Reading an antibody interface on a DUF3572 protein, edit by edit

The target is a DUF3572 domain-containing protein from Paracoccaceae, and the binder is an antibody Fv with one heavy and one light chain, each numbered sequentially from its first residue.

Target sequence: MAAAGRNSPTDFAEALALKALEFLSRRGDLLNVFLGSTGMSADDLRARLSDPEVLAAAMDFLMLDDRWVVDFATEAGINPEKILAVRRQLPGGDLPHWT

Starting antibody, heavy then light chain: VH: QVQLQQSDAELVKPGASVKISCKASGYLFTIYDLHWAKQKPEQGLEWIGYIDPATGSTKYNEKFKGKATLTADKSSSTAYMQLNSLTSEDSAVYFCKRSPRDHWGQGTTLTVSS VL: DIQMTQSPASLSVSVGETVTITCRASENINNRLAWYQQKQGKSPQLLVYAASIRADGVPSRFSGSGSGTQYSLKINSLQSEDFGSYYCQHGNSWPVTFGGGTRLEIK

This is the structural model for those sequences.
């Protein structure tokens, strides 16, 4: 896993997305649904924790429910209003998320 | 329970402006984009644009730049779309929609007649 | 902008029949395609996203398929509540665009 500094918006976004993934992992029901939605096994996830595409997928999953977003933001000490802007810094952030 | 409640139907004259509202409830208004779409009778939908309610940042379909202006009021959890210089081509049903997920307003019918 | 060409424009069918609606994109949309049902006077409702994934609560008689530029919505064993209009929509880039619609009438 990259431990790069937090000097850029992308570095911050990747770090926050990793925390989101840790948040999901502590909630076994959510982790299982996330893994199912991506077709990954738990071992696949562990091998790809530094993969920006996986980190983006974790943020997309988190954003499906505003209660999860609020709970995560509280734990992470971040304003939940910032989460969408953080997502935009990750791969596919400029794609339509219409559905 | 997510709900997007739009303002009532409007009947307006050509050349006027109108402001359609979309009041959100059942979720934190500022964490998701809110989109607008146009649907003319017997025709498909057209995406107009979206607004990020947290920042006021917008993105527009090029076809609607200058026609539509999107705003949001955090304190009332309400998004607005203003349509300017109305013509009969603007007569349509207008929807707001939250992204992601499938949450739509009920639609606001705009009729522009002389 | 990506053009979405939807066919047929209208279709009259009996309850119990199988219906296929098609949608062609002017360029590859990488399975970022959704199908909507819209009842008269109502907002659209999502049936299928990502070309083939049914939205929650959508009956299994609805199925989406396709890839690249060619996509289809199939309705097996049509029910009376399935009448209305159907739209495809791509989410591959901005602006998102919709097909012209298919009006499904039950006879």
């Amino acid at each position: 896993m990259a431990a790069a500094g937090r000097n850029s918006p992308t570095d911050f976004a990747e770090a926050l997305a990793l925390k989101a993934l840790e948040f999901l992992s502590r909630r076994g029901d959510l982790l299982n649904v996330f893994l199912g939605s991506t077709g990954m096994s738990a071992d696949d996830l562990r091998a790809r924790l530094s993969d920006p595409e996986v980190l983006a997928a974790a943020m997309d999953f988190l954003m499906l429910d505003d209660r999860w977003v609020v709970d995560f933001a509280t734990e992470a000490g971040i304003n939940p209003e910032k989460i969408l802007a953080v997502r935009r810094q990750l791969p596919g952030g400029d794609l339509p998320h219409w559905t | 329970q997510v709900q997007l409640q739009q303002s009532d139907a409007e009947l307006v004259k050509p050349g006027a402006s109108v402001k359609i509202s979309c009041k959100a409830s059942g979720y934190l208004f500022t964490i998701y984009d809110l989109h607008w779409a146009k649907q003319k009778p017997e025709q498909g939908l057209e995406w107009i644009g979206y607004i990020d309610p947290a920042t006021g940042s917008t993105k527009y379909n090029e076809k609607f730049k200058g026609k539509a202006t999107l705003t949001a009021d955090k304190s009332s959890s309400t998004a607005y779309m203003q349509l300017n210089s109305l013509t009969s081509e603007d007569s349509a049903v207008y929807f707001c929609k939250r992204s992601p997920r499938d949450h739509w307003g009920q639609g606001t019918t705009l009729t522009v007649s002389s | 902008d990506i053009q979405m060409t939807q066919s047929p424009a209208s279709l009259s069918v009996s309850v119990g029949e199988t219906v296929t609606i098609t949608c062609r994109a002017s360029e590859n949309i990488n399975n970022r395609l959704a199908w909507y049902q819209q009842k008269q006077g109502k907002s659209p409702q999502l049936l299928v996203y990502a070309a083939s994934i049914r939205a929650d609560g959508v009956p299994s008689r609805f199925s989406g398929s396709g890839s690249g530029t060619q996509y289809s919505l199939k309705i097996n064993s049509l029910q009376s509540e399935d009448f209305g209009s159907y739209y495809c929509q791509h989410g591959n880039s901005w602006p998102v665009t919709f097909g012209g619609g298919t009006r499904l009438e039950i006879k």

All the structures here are computer models, and every binding effect was predicted from those modelled interfaces, not measured in a lab.

The first mutant carried two edits in CDR-H1, heavy L28D and heavy Y32F, and was predicted to weaken binding greatly, so the parent sequence stayed as it was. L28 had rested against the target's P80, and its backbone had hydrogen-bonded to the target's D66. D28 kept no steady contact. Y32 had used its side chain to hydrogen-bond to the backbone of M63 and D66; F32, lacking the hydroxyl, only touched D66. One likely reason is that a new negative charge sat poorly beside the acidic D66, though the two edits were not separated.

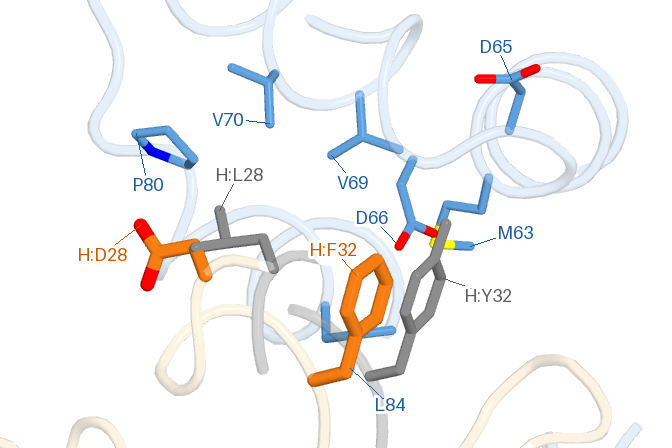
Close-up of heavy L28D and Y32F, with the old side chains in gray, the new ones in orange and the target's M63, D65, D66, V69, V70, P80 and L84 in blue. Dashes in these pictures mark polar contacts in a single prediction; only those that persist from model to model count as bonds in the text.

The next mutant had a single edit in CDR-L3, light S93K. It ranked about level with the parent sequence, which was kept. S93 had only grazed the target's P96, and K93 did the same. The swap from a small polar side chain to a long charged one probably mattered little because this position sits at the edge of the contact.

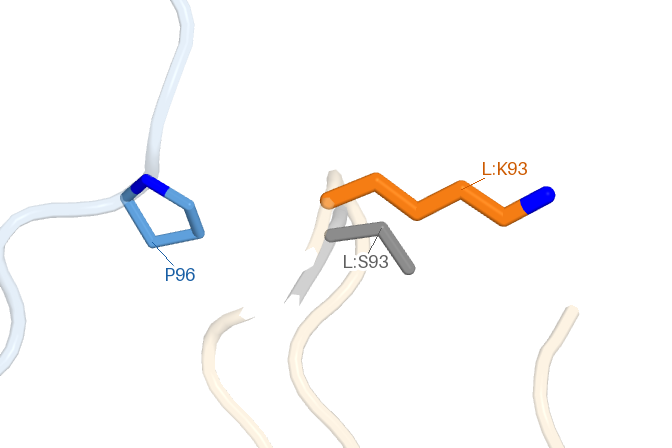
Close-up of light S93K near the target's P96.

Heavy T30S, in CDR-H1, was tested alone, and its predicted binding was essentially unchanged. The parent sequence stayed. T30 had hydrogen-bonded to the target's E81 and lain against it, and S30 did both as well. The shared hydroxyl probably explains the tie, with threonine's extra methyl group adding little.

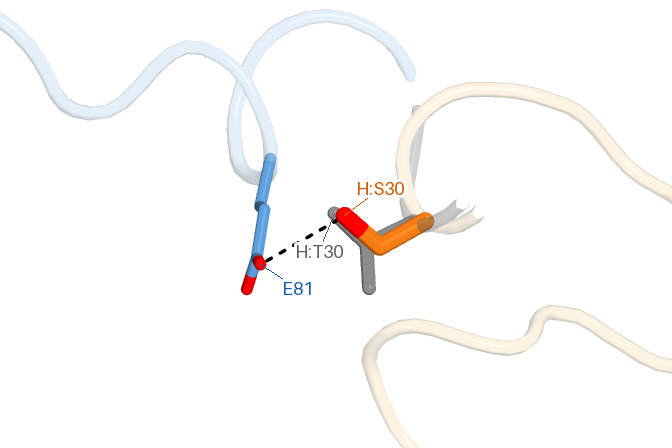
Close-up of heavy T30S beside the target's E81.

Another mutant combined heavy K97D and heavy R101H, both in CDR-H3, with light W94V in CDR-L3. It was expected to hurt binding badly and was set aside. In the parent sequence, K97 hydrogen-bonded to the backbone of the target's W98, while W94 did the same at D94 and also covered P96. R101 made only light contact. The model found no reliable placement for this mutant, so its new contacts can't be read. Losing two positive charges near an acidic target surface may have contributed, but the edits can't be ranked against one another.

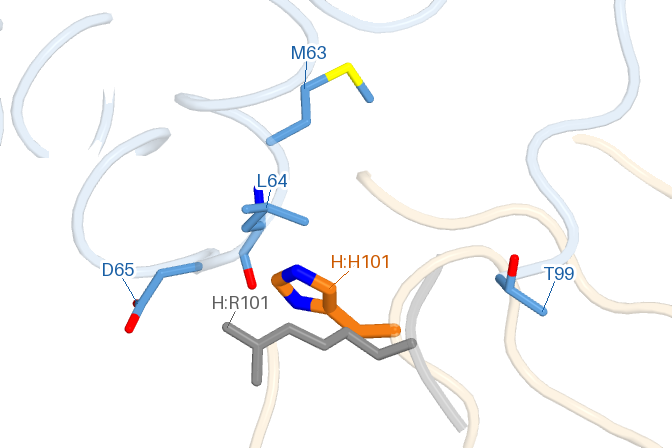
Close-up of heavy R101H, laid onto the earlier design's pose, with the target's M63, L64, D65 and T99.

Three edits came next: heavy I31Y in CDR-H1, heavy A54K in CDR-H2 and light Q89P in CDR-L3. Together they were predicted to weaken binding by a wide margin, and the parent sequence was retained. I31 had nestled against the target's D66, V69 and P80, A54 against E81, and Q89 against W98. Again the model gave no dependable pose. Tyrosine is much bulkier than isoleucine and may not have fitted at position 31, but this mutant can't show which edit did the harm.

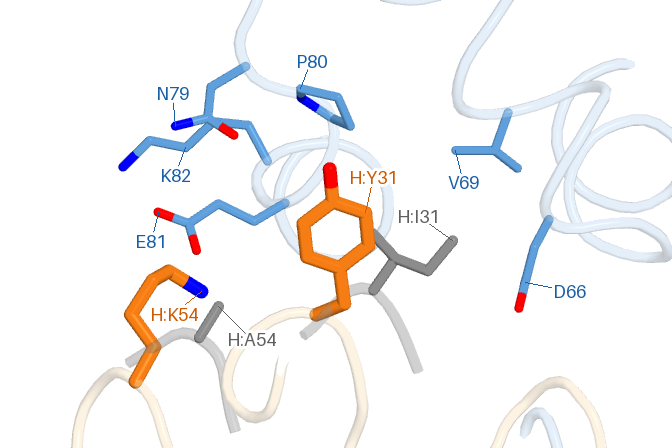
Close-up of heavy I31Y and A54K, with the target's D66, V69, N79, P80, E81 and K82.

Heavy R101K, a single edit in CDR-H3, ranked about the same as the parent sequence and was not carried forward. R101 had brushed the target's L64, W98 and T99; K101 settled against L64. Both side chains are long and positively charged, which probably accounts for the similar result.

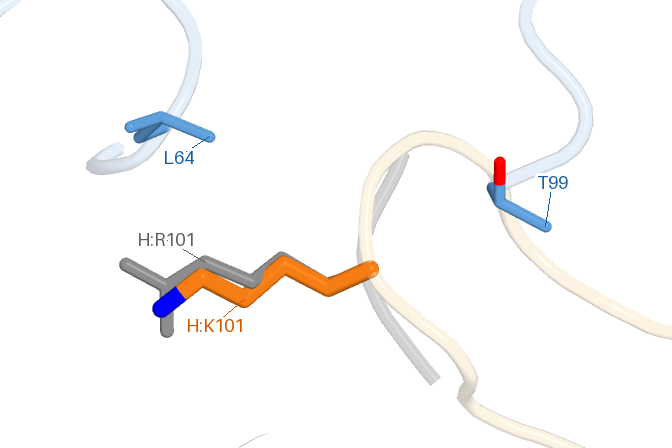
Close-up of heavy R101K near the target's L64 and T99.

The following mutant joined heavy H35Y in CDR-H1, heavy R101Q in CDR-H3 and light S93P in CDR-L3. It ranked worse, and the parent sequence held. The whole pose shifted. H35 had lain against the target's W98, whereas Y35 reached L95 and P96 and hydrogen-bonded to the backbone of L95. Q101 rested on L64, and P93 held no steady contact. Meanwhile, heavy W47 and K97 lost their contacts with W98. The larger tyrosine may have disturbed the packing around that tryptophan, though three edits were in play.

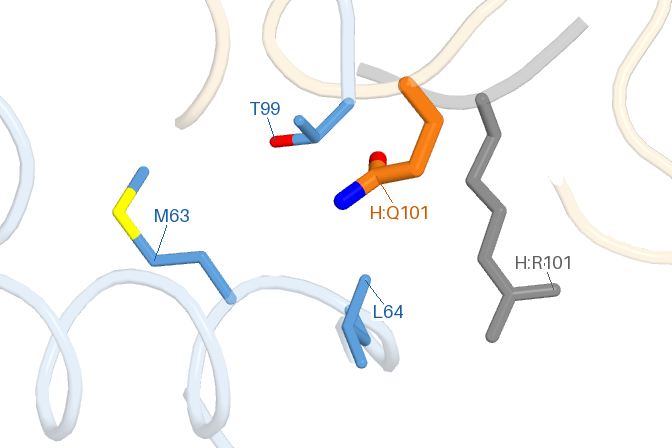
Close-up of heavy R101Q with the target's M63, L64 and T99.

Heavy H35D in CDR-H1, heavy D52S in CDR-H2 and heavy P100E in CDR-H3 were then made together. This mutant was predicted to bind far less well, leaving the parent sequence in place. H35 had touched the target's W98, D52 had formed a salt bridge with R88, and P100 had made only slight contact with several residues. No trustworthy pose emerged. Serine can't replace the charge of D52, a plausible part of the loss, but the share of each edit is unknown.

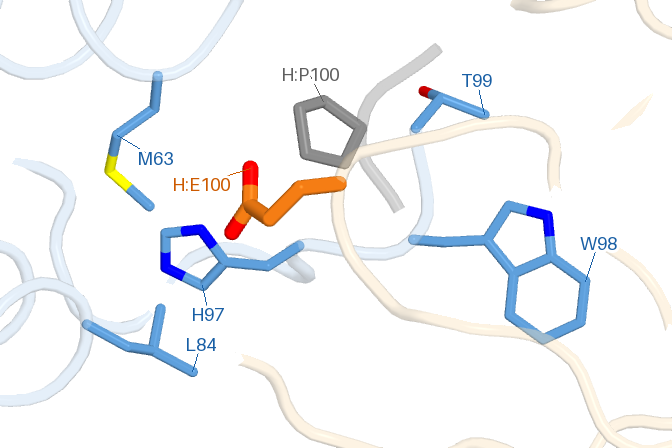
Close-up of heavy P100E with the target's M63, L84, H97, W98 and T99.

Heavy Y27K, in CDR-H1, and heavy Y50L, in CDR-H2, formed the next mutant, which was expected to hurt binding severely. It was not adopted. Y27 had lain against the target's D66, and Y50 had lightly touched R88; neither K27 nor L50 kept a steady contact. Nearby, heavy R98 gained a salt bridge with D66, but that didn't rescue the ranking. Losing two aromatic side chains at the edge of the site is a reasonable, if unproven, explanation.

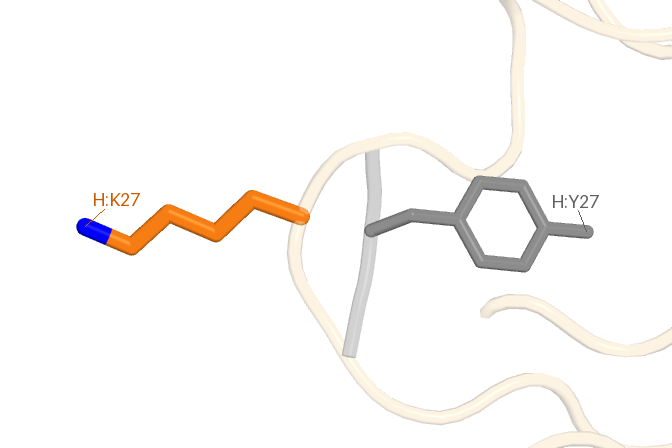
Close-up of heavy Y27K, with the old binder laid onto the new pose and no target residue close enough to be drawn.

Light G91P was a lone edit in CDR-L3, and it left the predicted ranking about where it was. The parent sequence was kept. G91 had barely met the target's P96, while P91 lay against W98 and T99. In exchange, heavy S99 lost its hydrogen bond to the backbone of H97, and light R32 lost its contact with L95. These gains and losses may simply have balanced.

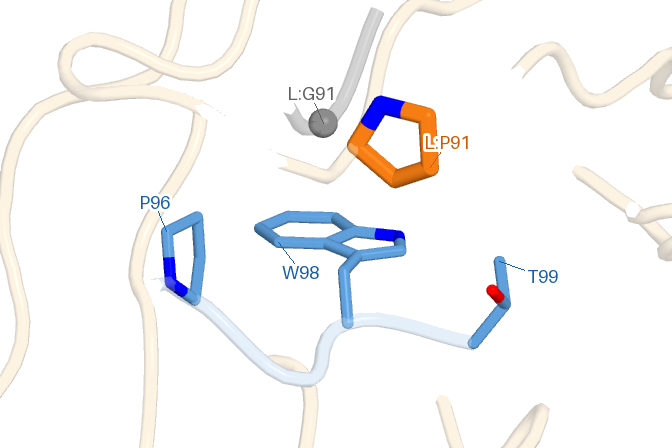
Close-up of light G91P with the target's P96, W98 and T99.

A further mutant brought together heavy Y32L and heavy D33R in CDR-H1 and heavy R101M in CDR-H3. Its predicted binding fell far below that of the parent sequence, which remained in use. Y32 had hydrogen-bonded to the backbone of the target's M63 and D66, and D33 had formed a salt bridge with R88. The model offered no reliable pose. Placing arginine where an acid had faced R88 should replace attraction with repulsion, which may be part of the drop, but none of the three edits was isolated.

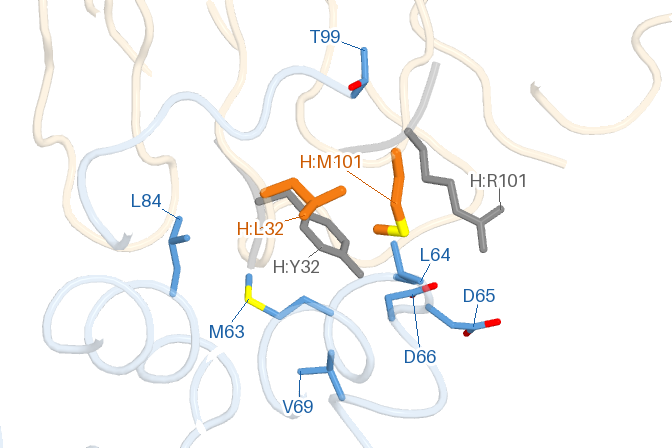
Close-up of heavy Y32L and R101M, laid onto the earlier design's pose, with the target's M63, L64, D65, D66, V69, L84 and T99.

Heavy R101H was next tried on its own in CDR-H3, and it ranked far worse. The parent sequence carried on. H101 did touch the target's L64, and its backbone hydrogen-bonded with that of T99. Elsewhere, though, heavy I31 lost its contact with D66, and heavy Y32 lost its hydrogen bond to the D66 backbone. Histidine is shorter than arginine and mostly uncharged at neutral pH, which may be why it failed where lysine held level.

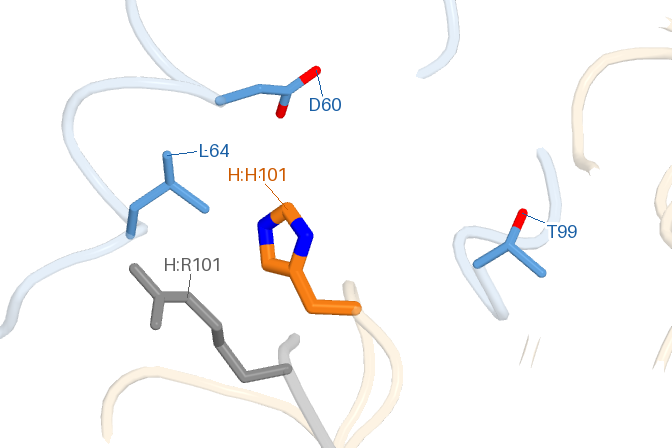
Close-up of heavy R101H with the target's D60, L64 and T99.

Heavy I31L in CDR-H1 was combined with heavy D52S and heavy S57E in CDR-H2. The mutant was predicted to weaken binding greatly and was dropped. L31 touched the same target residues as I31: D66, V69 and P80. S52 kept only a hydrogen bond to R88 in place of the salt bridge, while E57, at a position that had made no steady contact, formed a new salt bridge with that same arginine. The contacts don't explain so large a fall; perhaps an acid at 57 is a poor stand-in for one at 52.

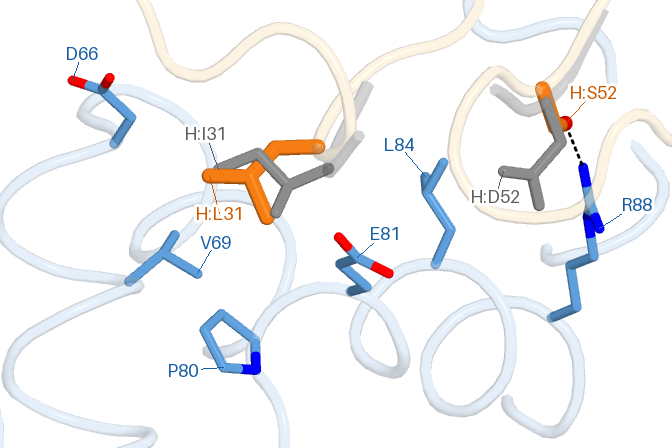
Close-up of heavy I31L and D52S with the target's D66, V69, P80, E81, L84 and R88.

Light G91E, a single edit in CDR-L3, ranked better and became the new parent sequence. Where G91 had only skimmed the target's P96, E91 lay against W98 and T99 and hydrogen-bonded to T99 and to the backbone of both residues. The contacts of heavy S99 with H97 and of light R32 with L95 were lost, as they had been with G91P. The difference probably lies in glutamate's polar group, which can form hydrogen bonds that proline's side chain can't.

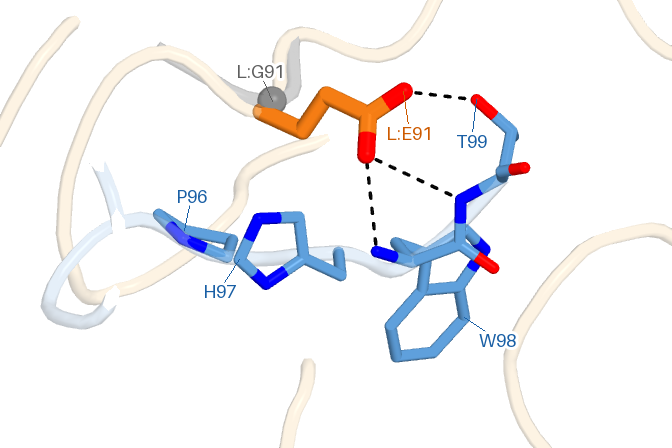
Close-up of light G91E with the target's P96, H97, W98 and T99.

On that new parent sequence, heavy P100Y in CDR-H3 was paired with light S93K in CDR-L3. The pair was predicted to strengthen binding, and both edits were carried forward. P100 had rested on the target's L64. Y100 instead lay against D60, M63 and H97, hydrogen-bonded to D60 and H97, and also paired backbone to backbone with H97. K93 still only grazed P96. Tyrosine's large ring and hydroxyl probably supplied most of the gain, since S93K had made no difference alone in the earlier background.

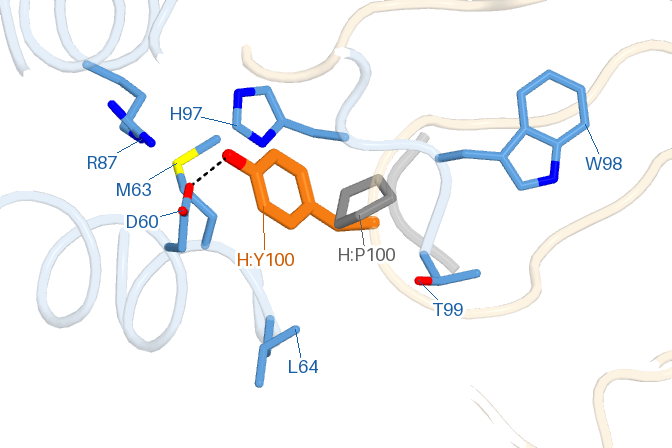
Close-up of heavy P100Y with the target's D60, M63, L64, R87, H97, W98 and T99.

Heavy I31V, alone in CDR-H1, came out about even with the parent sequence and was not kept at this point. I31 had touched the target's D66, V69 and P80; V31 touched M63 and P80. Heavy A54 regained its contact with E81, while heavy T30 lost its hydrogen bond there. Valine is only slightly smaller and just as greasy, which fits a near-tie.

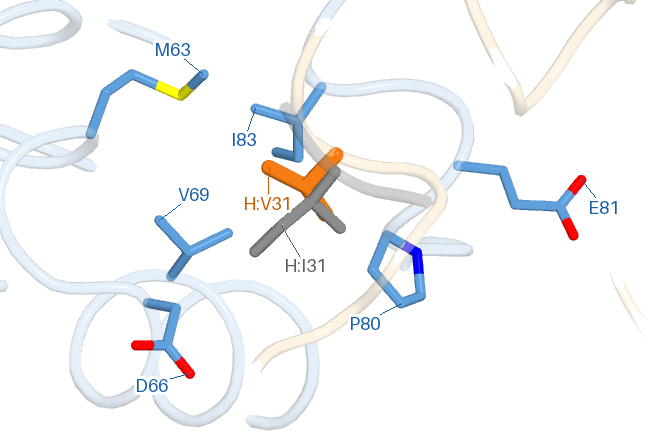
Close-up of heavy I31V with the target's M63, D66, V69, P80, E81 and I83.

Then heavy I31V returned alongside heavy L28T, also in CDR-H1, and light W94Y in CDR-L3. This mutant was expected to help, and it became the parent sequence. T28 made only light contact with the target's D66, V70 and P80, and V31 kept V69 and P80. Y94 stayed against L95 and P96 without W94's hydrogen bond to the D94 backbone. Light Q89 gained a hydrogen bond to W98, and E91 reached P96. Since I31V alone had been neutral, the gain probably came from L28T, W94Y or the combination, but nothing separates them.

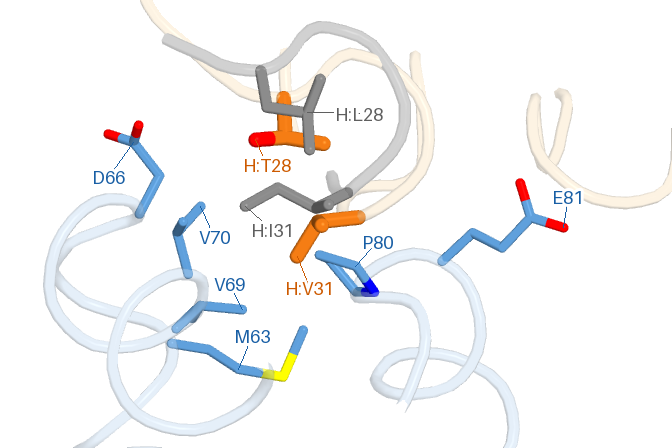
Close-up of heavy L28T and I31V with the target's M63, D66, V69, V70, P80 and E81.

That mutant was the best design overall, predicted to bind far better than the starting antibody. It carries heavy L28T, I31V and P100Y, and light G91E, S93K and W94Y.

Best design, heavy then light chain: VH: QVQLQQSDAELVKPGASVKISCKASGYTFTVYDLHWAKQKPEQGLEWIGYIDPATGSTKYNEKFKGKATLTADKSSSTAYMQLNSLTSEDSAVYFCKRSYRDHWGQGTTLTVSS VL: DIQMTQSPASLSVSVGETVTITCRASENINNRLAWYQQKQGKSPQLLVYAASIRADGVPSRFSGSGSGTQYSLKINSLQSEDFGSYYCQHENKYPVTFGGGTRLEIK

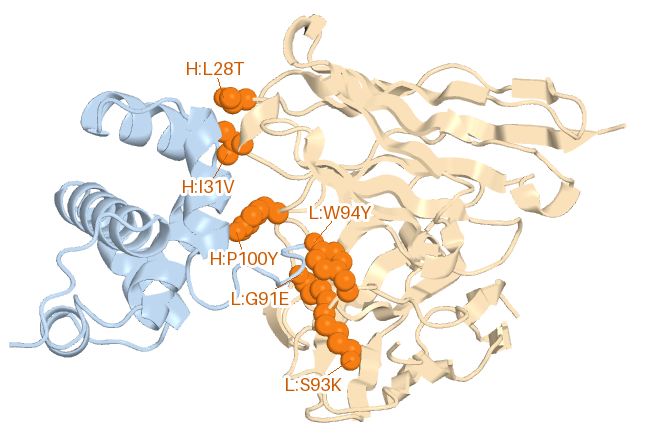
The whole final complex, with the target in pale blue, the binder in pale orange and the side chains that differ from the start as orange spheres.

What does this target want from a binder? The predictions favor a snug, largely aromatic and greasy setting for its W98, built by heavy H35, W47 and W104 and light V96 and F98, with hydrogen bonds from heavy K97 and light Y36 and Q89. Both mutants that changed H35 ranked lower, though always with other edits present.

The target's R88 calls for acids at heavy 33 and 52. Every mutant that removed one fell far, again in company, and an extra acid at 57 did not make up for it. Around D66, keep tyrosines at heavy 27 and 32, and be wary of an acid at 28, where threonine was part of a better mutant. At heavy 30, a small hydroxyl side chain is enough to meet E81. At 31, isoleucine and valine are interchangeable, while leucine and tyrosine appeared only in mutants that fell.

In CDR-H3, the predictions favor tyrosine at 100 and a long, positively charged side chain at 101; histidine at 101 is the clearest single edit to avoid. In CDR-L3, glutamate at 91 is the best-supported improvement, because it was tested alone. An aromatic at 94 suits L95 and P96, and lysine at 93 looks harmless rather than helpful.